# An antibody Fv against a nickel-type superoxide dismutase maturation protease

The target is the nickel-type superoxide dismutase maturation protease of a Candidatus Saccharibacteria bacterium, possibly just one domain of it.

Target sequence: MKKMLYIRRVVGKSMWPILDPEQVVLVMRKRRYREEDVVVILHDGKEKIKRIREEHRGRFDMRGDNPARSTDSRHFGLIEKSDIIGKVIWPRV

Starting Fv, numbered sequentially along each chain: VH: QVQLQQSGGGLVQPGGSMKIFCAASGFISPFLLMDWVRQSPEKGLEWVAEIANTNNKIETYYAESVKGRFTITRDDSKSRMSLQMNSLRAEDTGIYYCSGWLPKREYWGQGTTVTVSS VL: DIQLTQTPLSLPVSLGDQASISCRSSQSVQNDNGYEYLHWYLQKPGQSPKLLIYKASNRASGVPDRFSGSGSGTDFTLKISSVEAEDLGVYFCSQDKNGITFGGGTKLEIK

Here is the predicted structure of the unmutated complex.
């Protein structure tokens, strides 16, 4: 029932310079997510784009590639798989 | 520099209570997950309890052998974790270590001895 | 509970030797995301355990590259390519795929 493929536009600088603000990305929902995947998560009712730095005991430490501009797991803790919307599959990151 | 410093411990009679502490210093951010692990000659290393921050919620988990008797808590404003141990038994005797997890790293305190004996 | 069996219990070596320590689990430690939840620790005399290898094969930060881990499913190995004096102590494997358990330890000591 849920979509498998999404188009999204990058907001903010948390993944800069790997992803630029306003850049378009393709996002695909996966059964499994790996460390170093760039993913879109749902947190506090907002979509955020982060990199999985480590999967720990079934939960994910999420980090922006630009730490000074990122609100991530350093601030809100680990993220469960059910809160991952999908993996960025284009561009290659 | 960066360390986990433990305090508390000592001798207690069966059925008694004790609280042990673990304080972090030199860290820029709080640990996302912390554990208590104990060590005895008879059982080796044995996990006791976990406390974690998941999606802005503090979650706690306990080994079956301590559930209902032990309570783990954390106070991130003081960079401190504690373990309240009630209804202590002889088999709770051991060296108690705290540990804190950050990605690709794990830090351990120096250990504190808890002895439960008449 | 997933039980971990380490072999050998004691491993006498000379400095510079290669060392190999085995850990076998009673059931798979692979999680739903395909990670092997098997970790290795070193406990030096009078000290707390220190993480060496996480998720079977990843060196923890600051761990020398003479340490390597391998294996999958139920059979895992820690190797030290050239033993140094600072490597002496007791090595433990652990798993946290289902509950959290530790192996009984392997003492690495000088012949």
């Amino acid at each position: 029932m849920k979509k498998m493929l999404y188009i999204r536009r990058v907001v903010g600088k948390s993944m800069w310079p790997i992803l630029d603000p306003e850049q378009v990305v393709l996002v695909m929902r996966k059964r499994r997510y790996r460390e170093e995947d760039v993913v879109v998560i749902l947190h506090d009712g907002k979509e955020k784009i982060k990199r999985i730095r480590e999967e720990h005991r079934g939960r994910f430490d999420m980090r922006g590639d630009n730490p000074a501009r990122s609100t991530d797991s350093r601030h809100f803790g680990l993220i469960e798989k059910s809160d991952i919307i999908g993996k960025v599959i284009w561009p290659r990151v | 520099q960066v360390q986990l410093q433990q305090s508390g411990g000592g001798l207690v009679q069966p059925g008694g209570s004790m609280k042990i502490f673990c304080a972090a210093s030199g860290f820029i951010s709080p640990f996302l997950l912390m554990d208590w692990v104990r060590q005895s000659p008879e059982k080796g290393l044995e996990w006791v309890a976990e406390i974690a921050n998941t999606n802005n919620k503090i979650e706690t988990y306990y080994a079956e052998s301590v559930k209902g008797r032990f309570t783990i808590t954390r106070d991130d404003s003081k960079s401190r974790m504690s373990l309240q141990m009630n209804s202590l038994r002889a088999e709770d005797t051991g060296i108690y270590y705290c540990s804190g997890w950050l990605p690709k790293r794990e830090y351990w305190g120096q250990g504190t001895t808890v002895t439960v004996s008449s | 509970d997933i039980q971990l069996t380490q072999t050998p219990l004691s491993l006498p070596v000379s400095l510079g030797d290669q060392a190999s320590i085995s850990c076998r689990s009673s059931q798979s430690v692979q999680n739903d995301n395909g990670y092997e939840y098997l970790h290795w620790y070193l406990q030096k005399p009078g000290q707390s355990p220190k993480l060496l290898i996480y998720k079977a094969s990843n060196r923890a930060s600051g761990v020398p590259d003479r340490f390597s881990g391998s294996g999958s499913g139920t059979d895992f190995t820690l190797k030290i390519s050239s033993v140094e004096a600072e490597d002496l102590g007791v090595y433990f494997c652990s798993q946290d795929k289902n509950g959290i358990t530790f192996g009984g330890g392997t003492k690495l000591e000088i012949k």

Nothing here comes from an assay: every structure and every effect on binding is a model's prediction.

## The light-chain framework and CDR-H3

The first variant is light-chain Y54F, at a framework tyrosine that only grazes target Glu54. With this swap, the target is predicted to find the Fv an essentially unchanged partner. Phenylalanine makes the same glancing contact, so the hydroxyl probably contributes little. The starting design remains the parent.

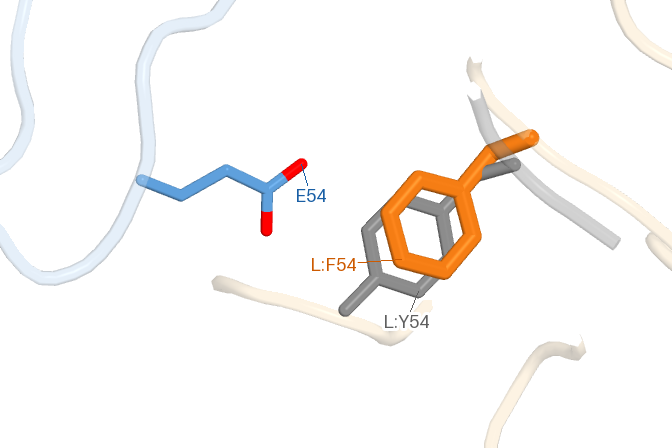
Light-chain Y54F beside target Glu54, with the old side chain in gray, the new one in orange and the target in blue. Each close-up shows one of several predicted models, with close polar atoms joined by dashes; the text goes by what most predictions agree on, which may be fewer bonds.

Heavy-chain P103N replaces a proline resting against target Arg53 and Asp61. The predicted verdict on binding is favorable. Asparagine hydrogen-bonds to target Arg53, and its backbone bonds to target Glu54. Proline has neither a polar side chain nor a backbone NH, so asparagine plausibly suits this charged strand better. This variant becomes the parent.

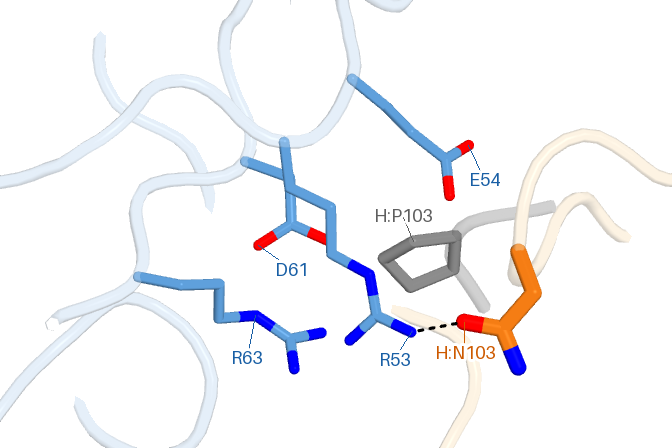
Heavy-chain P103N with target Arg53, Glu54, Asp61 and Arg63.

## CDR-H2 and CDR-L1

Next comes heavy-chain N53P+T54Q+N103P. Asn53 lies against target Gly77 and pairs backbones with target Leu78, Thr54 skims target Arg59 and Glu80, and Asn103 makes the bonds just described. The computed consequence for complex formation is a loss. Pro53 keeps the old contacts and Gln54 hydrogen-bonds to target Arg59 and Glu80, but Pro103 gives up its predecessor's bonds. Undoing the earlier gain is a likely contributor, though the swaps cannot be separated.

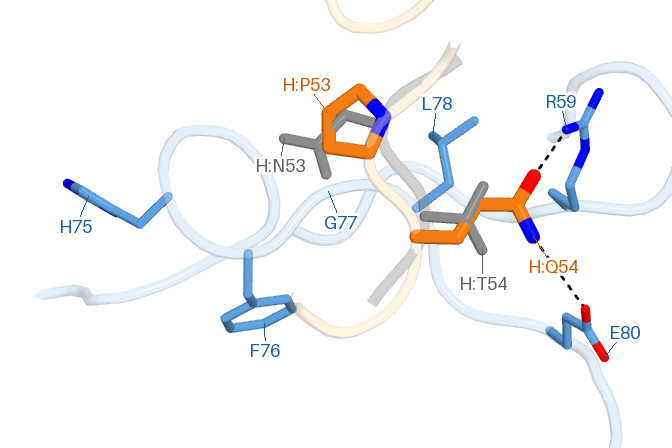
Heavy-chain N53P and T54Q with target Arg59, Phe76, Gly77, Leu78 and Glu80.

Heavy-chain N53S joins light-chain D32W+N33E. Heavy-chain Asn53 touches target Gly77 and Leu78, while light-chain Asp32 and Asn33 lie along the target's Arg31 to Arg34 loop, Asn33 hydrogen-bonding to it. The target is expected to find this Fv a looser partner. Ser53 loses the Gly77 contact, Trp32 hardly engages, and Glu33 trades the loop bonds for a place near target Glu55. Repulsion between those acids may be part of the cost.

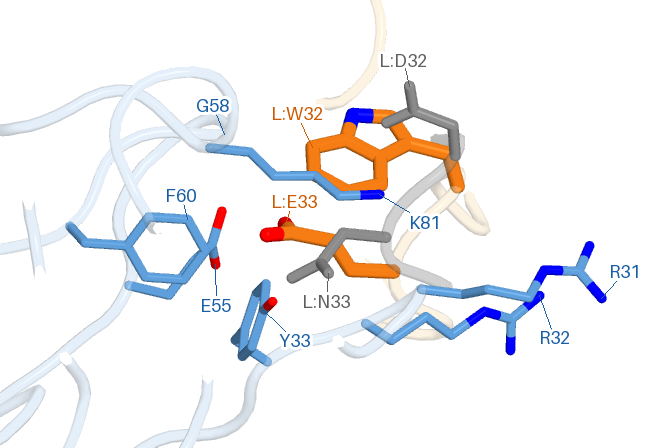
Light-chain D32W and N33E with target Arg31, Arg32, Tyr33, Glu55 and Lys81.

## CDR-H1 and its neighbors

Heavy-chain L33S changes a leucine that leans on target Arg57. Here the modelled verdict is favorable. Serine hydrogen-bonds to target His56, and the adjacent heavy-chain Leu32 now settles against target Glu54 and His56. A smaller, polar residue may let the loop seat more closely. The swap is carried forward with P103N.

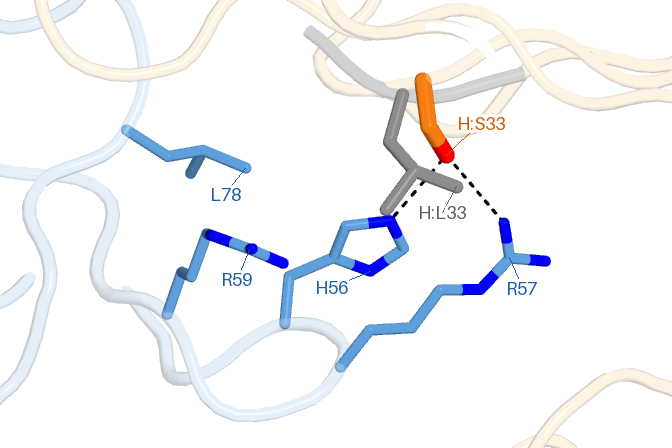
Heavy-chain L33S with target His56, Arg57, Arg59 and Leu78.

Heavy-chain S33N+D35E+N56S alters that serine's bond to target His56, along with Asp35, salt-bridged to target Arg57, and Asn56, which meets target Phe76 through both backbone and side chain. The predicted consequence is a large loss. Asn33 and Glu35 preserve their polar contacts, and Ser56 exchanges the Phe76 packing for a bond to target His43. Longer side chains at 33 and 35 may crowd the interface, but the contacts do not explain so steep a fall.

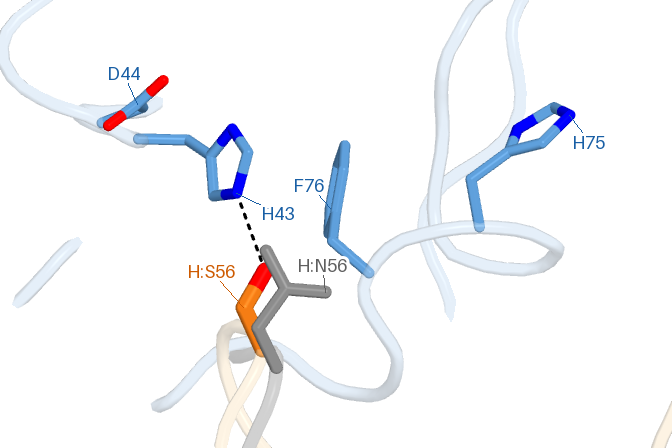
Heavy-chain N56S with target His43, Asp44, His75 and Phe76.

## Around target Glu54 and Glu55

Heavy-chain K104H replaces a lysine that salt-bridges to target Glu35 and holds target Glu54 by packing and a backbone bond. The target should find this an equivalent partner, according to the model. Histidine hydrogen-bonds to Glu35 and keeps the Glu54 contacts, suggesting that a full positive charge is unnecessary. The parent keeps its lysine.

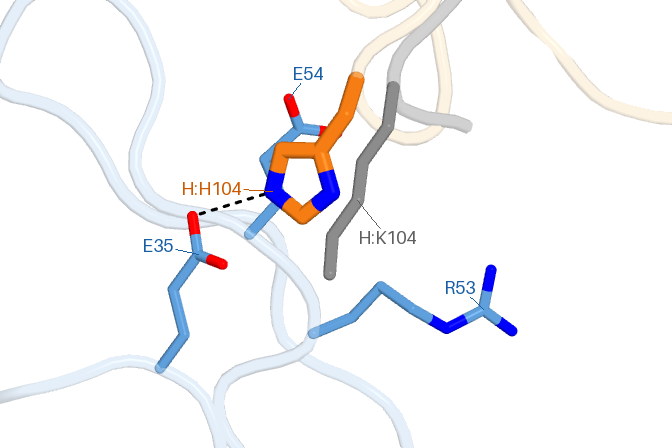
Heavy-chain K104H with target Glu35, Arg53 and Glu54.

Light-chain Y37L removes a tyrosine that lies across target Glu55 and Arg57 and hydrogen-bonds to both. The computed verdict is neutral, and the parent stands. Leucine scarcely reaches either residue, so the tyrosine seems to matter less than its contacts imply.

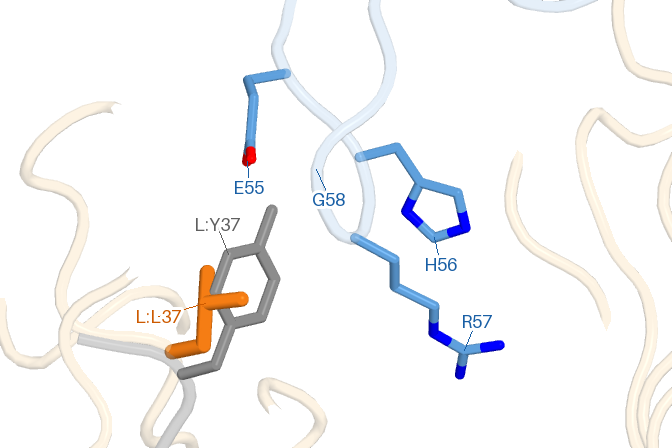
Light-chain Y37L with target Glu55, His56, Arg57 and Gly58.

Heavy-chain L32I is combined with light-chain D32K+N33W. The leucine nestles among target Glu54, His56, Asp61 and Leu78; the aspartate's backbone bonds to target Arg32; the asparagine bonds to target Arg34, Glu55 and Lys81. The predicted result is a severe loss. The model cannot place this Fv reliably, so there are no new contacts to read. A lysine facing a basic loop and a bulky ring replacing asparagine are suspects, but neither is isolated.

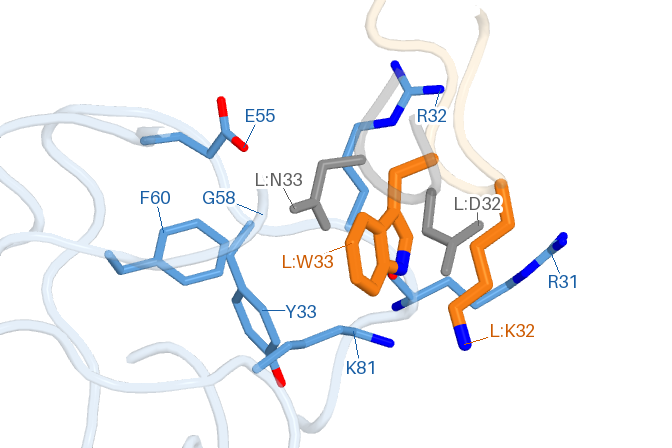
Light-chain D32K and N33W with target Arg31, Arg32, Tyr33, Glu55 and Lys81.

## CDR-H2 and the CDR-L1 tyrosines

In heavy-chain N55F with light-chain Y35L+Y37R, the original asparagine bonds to target His43 and pairs backbones with target Phe76 and Leu78. Both tyrosines touch target Glu55, and Tyr37 also touches target Arg57. The target is predicted to find this a much looser partner. Phe55 keeps the pairing and contacts target His43, Ile79 and Asp83, while Leu35 still meets Glu55. Arg37 salt-bridges to Glu55 but sits beside Arg57, a repulsion that may contribute.

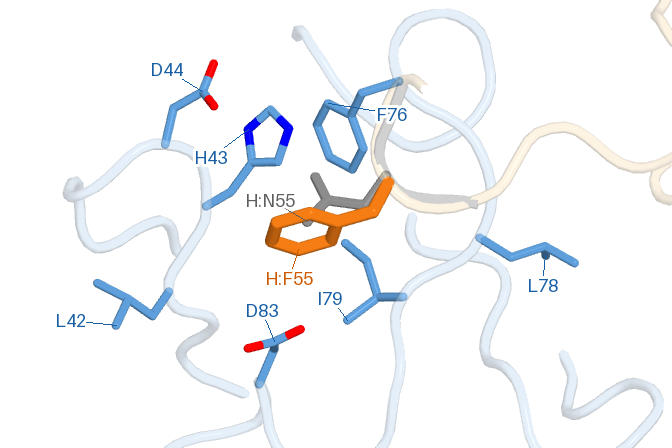
Heavy-chain N55F with target His43, Phe76, Leu78, Ile79 and Asp83.

Heavy-chain N56Y comes with light-chain Y35S+D96S. These residues originally meet target Phe76, Glu55 and Arg57 respectively, the last through a salt bridge. The modelled verdict is neutral, leaving the parent in place. Tyr56 keeps its backbone pairing and lies against target His43 and Phe76, Ser35 hydrogen-bonds to Glu55, and Ser96 all but lets go of Arg57. Either that bridge is dispensable or the other swaps compensate.

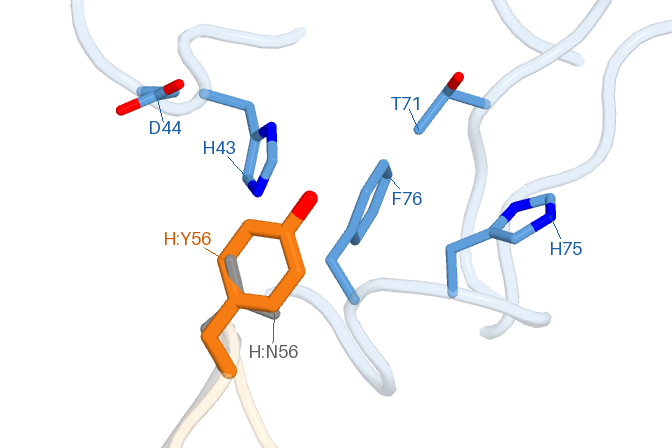
Heavy-chain N56Y with target His43, Asp44, His75 and Phe76.

Heavy-chain T54S+K104P is paired with light-chain Y37F. Thr54 rests on target Arg59 and Glu80, Lys104 holds target Glu35 and Glu54, and Tyr37 bonds to target Glu55 and Arg57. The expected consequence for the complex is a loss. Ser54 bonds to the backbone of target Leu78 instead, Pro104 makes no lasting contact, and Phe37 retains only packing against Glu55. Since leucine is tolerated at 37, the heavy-chain swaps seem likelier causes.

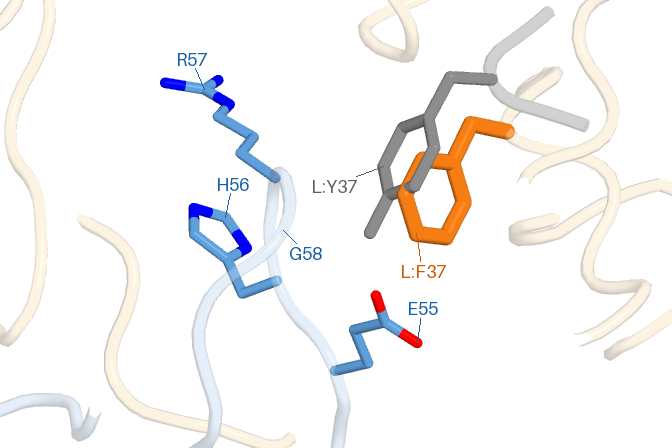
Light-chain Y37F with target Glu55, His56, Arg57 and Gly58.

## Heavy-chain Trp101 and the loop asparagines

Heavy-chain W101L replaces a tryptophan that hydrogen-bonds to target Glu54 and lies against target His56. The model has the target finding this a looser partner. Leucine touches both but cannot make the bond, and heavy-chain Leu32 loses contact with the same pair. The indole probably supplies both a donor and useful bulk.

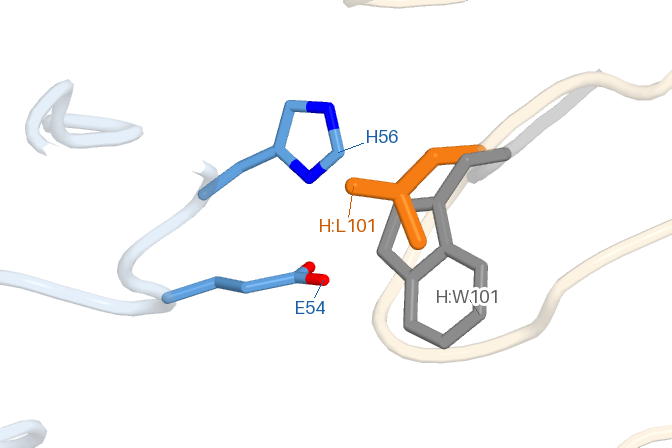
Heavy-chain W101L with target Glu54 and His56.

Light-chain N33Y changes, by itself, the asparagine bonded to target Arg34, Glu55 and Lys81. The predicted verdict is unfavorable. Tyrosine lies against target Gly58, Phe60 and Lys81 without those bonds, and light-chain Asn31 and Tyr37 lose bonds too. Extra packing apparently cannot replace a compact amide in this polar network.

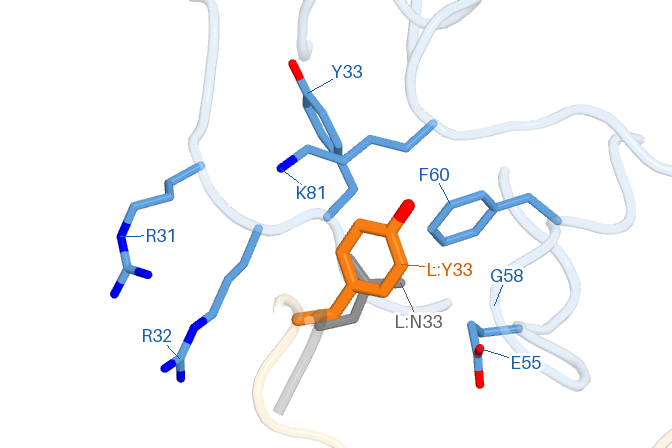
Light-chain N33Y with target Glu55, Gly58, Phe60 and Lys81.

Heavy-chain N55L accompanies light-chain N33I+G34S. Heavy-chain Asn55 bonds to target His43, Phe76 and Leu78, light-chain Asn33 has the network just described, and light-chain Gly34 brushes target Arg32. The computed consequence is a large loss. Leu55 keeps the backbone pairing and touches target Ile79, Ile33 merely rests on Arg32, and Ser34 finds no stable partner. Losing the Asn33 bonds probably hurts again, and replacing glycine may strain the loop.

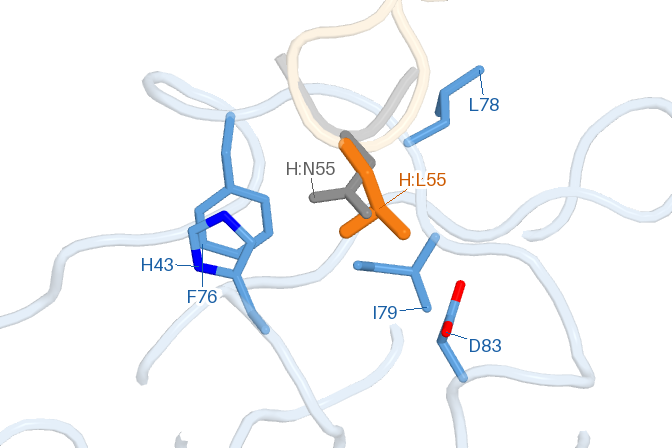
Heavy-chain N55L with target His43, Phe76, Leu78, Ile79 and Asp83.

Heavy-chain N53I swaps the asparagine lying against target Gly77 and backbone-paired with target Leu78. The target is expected to hold this variant more loosely. Isoleucine keeps both contacts, so they offer no explanation. Proline and serine here also appear in losing variants, hinting that asparagine helps shape CDR-H2.

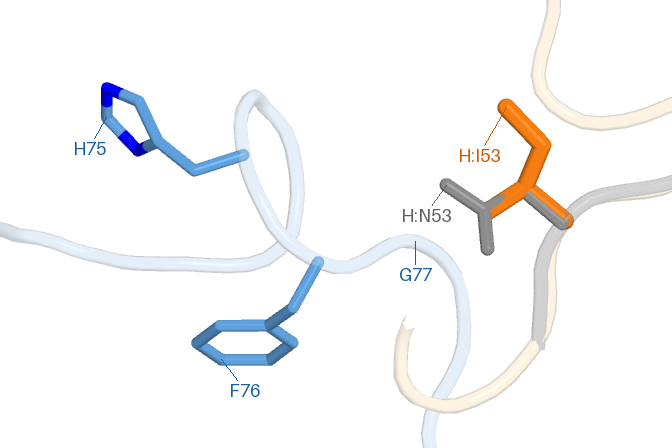
Heavy-chain N53I with target His75, Phe76 and Gly77.

## The heavy chain at target Glu80 and Glu35

In heavy-chain T54I+L102I+K104H, Thr54 starts against target Arg59 and Glu80, Leu102 has no persistent contact, and Lys104 holds target Glu35 and Glu54. The modelled verdict is favorable. Ile54 covers the same pair as threonine, Ile102 grazes target Glu54 and Arg63, and His104 hydrogen-bonds to Glu35. K104H alone was neutral, which points toward the isoleucines or the combination. Better packing on the aliphatic stems of Arg59 and Glu80 is one possibility. All three swaps enter the parent.

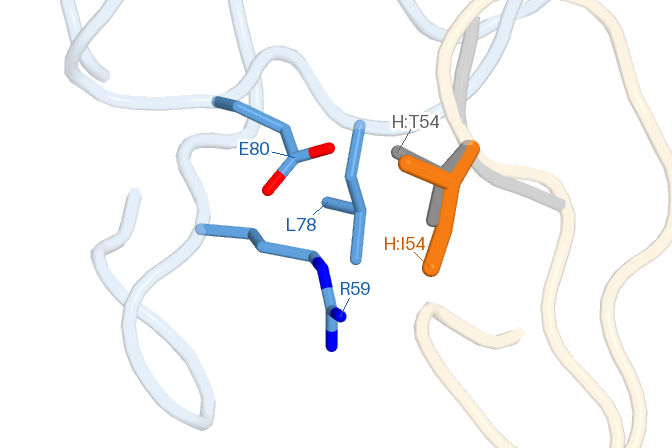
Heavy-chain T54I with target Arg59, Leu78 and Glu80.

Heavy-chain N55K changes a residue that now only pairs backbones with target Phe76 and Leu78. The prediction for complex formation is no real difference. Lysine salt-bridges to target Glu80 and Asp83 but loses the Phe76 pairing, and the effects may cancel. The swap is not kept.

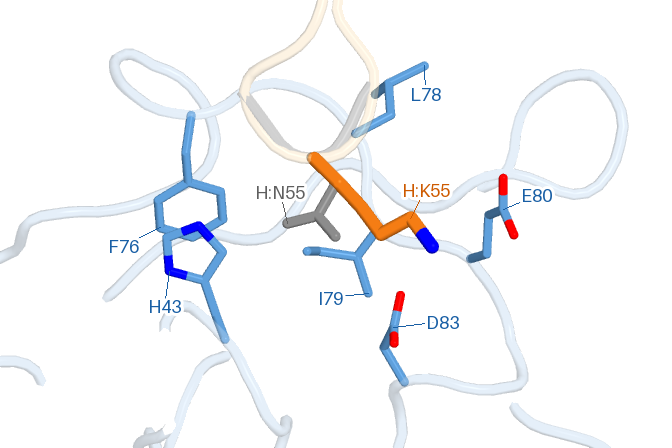
Heavy-chain N55K with target Phe76, Leu78, Glu80 and Asp83.

## What this target wants

The best design carries heavy-chain L33S+T54I+L102I+P103N+K104H and the original light chain. It is predicted to bind far better than the start, with a confidently modelled interface.

Its sequence: VH: QVQLQQSGGGLVQPGGSMKIFCAASGFISPFLSMDWVRQSPEKGLEWVAEIANINNKIETYYAESVKGRFTITRDDSKSRMSLQMNSLRAEDTGIYYCSGWINHREYWGQGTTVTVSS VL: DIQLTQTPLSLPVSLGDQASISCRSSQSVQNDNGYEYLHWYLQKPGQSPKLLIYKASNRASGVPDRFSGSGSGTDFTLKISSVEAEDLGVYFCSQDKNGITFGGGTKLEIK

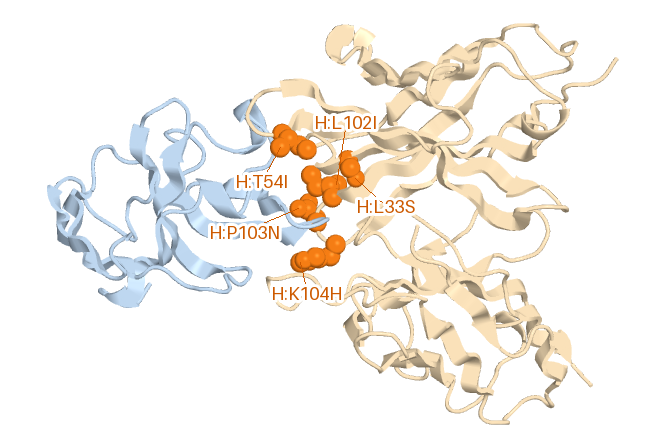
The final complex, with the target in pale blue, the Fv in pale orange and the side chains that differ from the start as orange spheres.

The predictions favor well-placed hydrogen bonds along the target's Arg53 to Arg57 stretch. In the heavy chain, that means a small polar serine at 33, tryptophan at 101, asparagine at 103, and lysine or histidine at 104 facing target Glu35, with Leu32 packing alongside. Heavy-chain Asp35 and Glu50 and light-chain Asp96 surround target Arg57 with acids, while light-chain Lys55 answers target Glu35 and Glu55, though none of these was changed alone.

CDR-H2 pairs backbones with target Phe76 and Leu78. Here the predictions favor asparagine at heavy-chain 53, accept asparagine or lysine at 55, and tentatively support isoleucine at 54. In the light chain they favor the compact amide of Asn33, while tolerating leucine at 37 and phenylalanine at 54.

They argue against proline at heavy-chain 103, leucine at 101, isoleucine at 53 and tyrosine at light-chain 33. Less certainly, because the evidence comes from combined swaps, they discourage other bulky or hydrophobic residues at light-chain 33, hydrophobic ones at heavy-chain 55, proline at heavy-chain 104, and like charges beside target Glu55 or Arg57.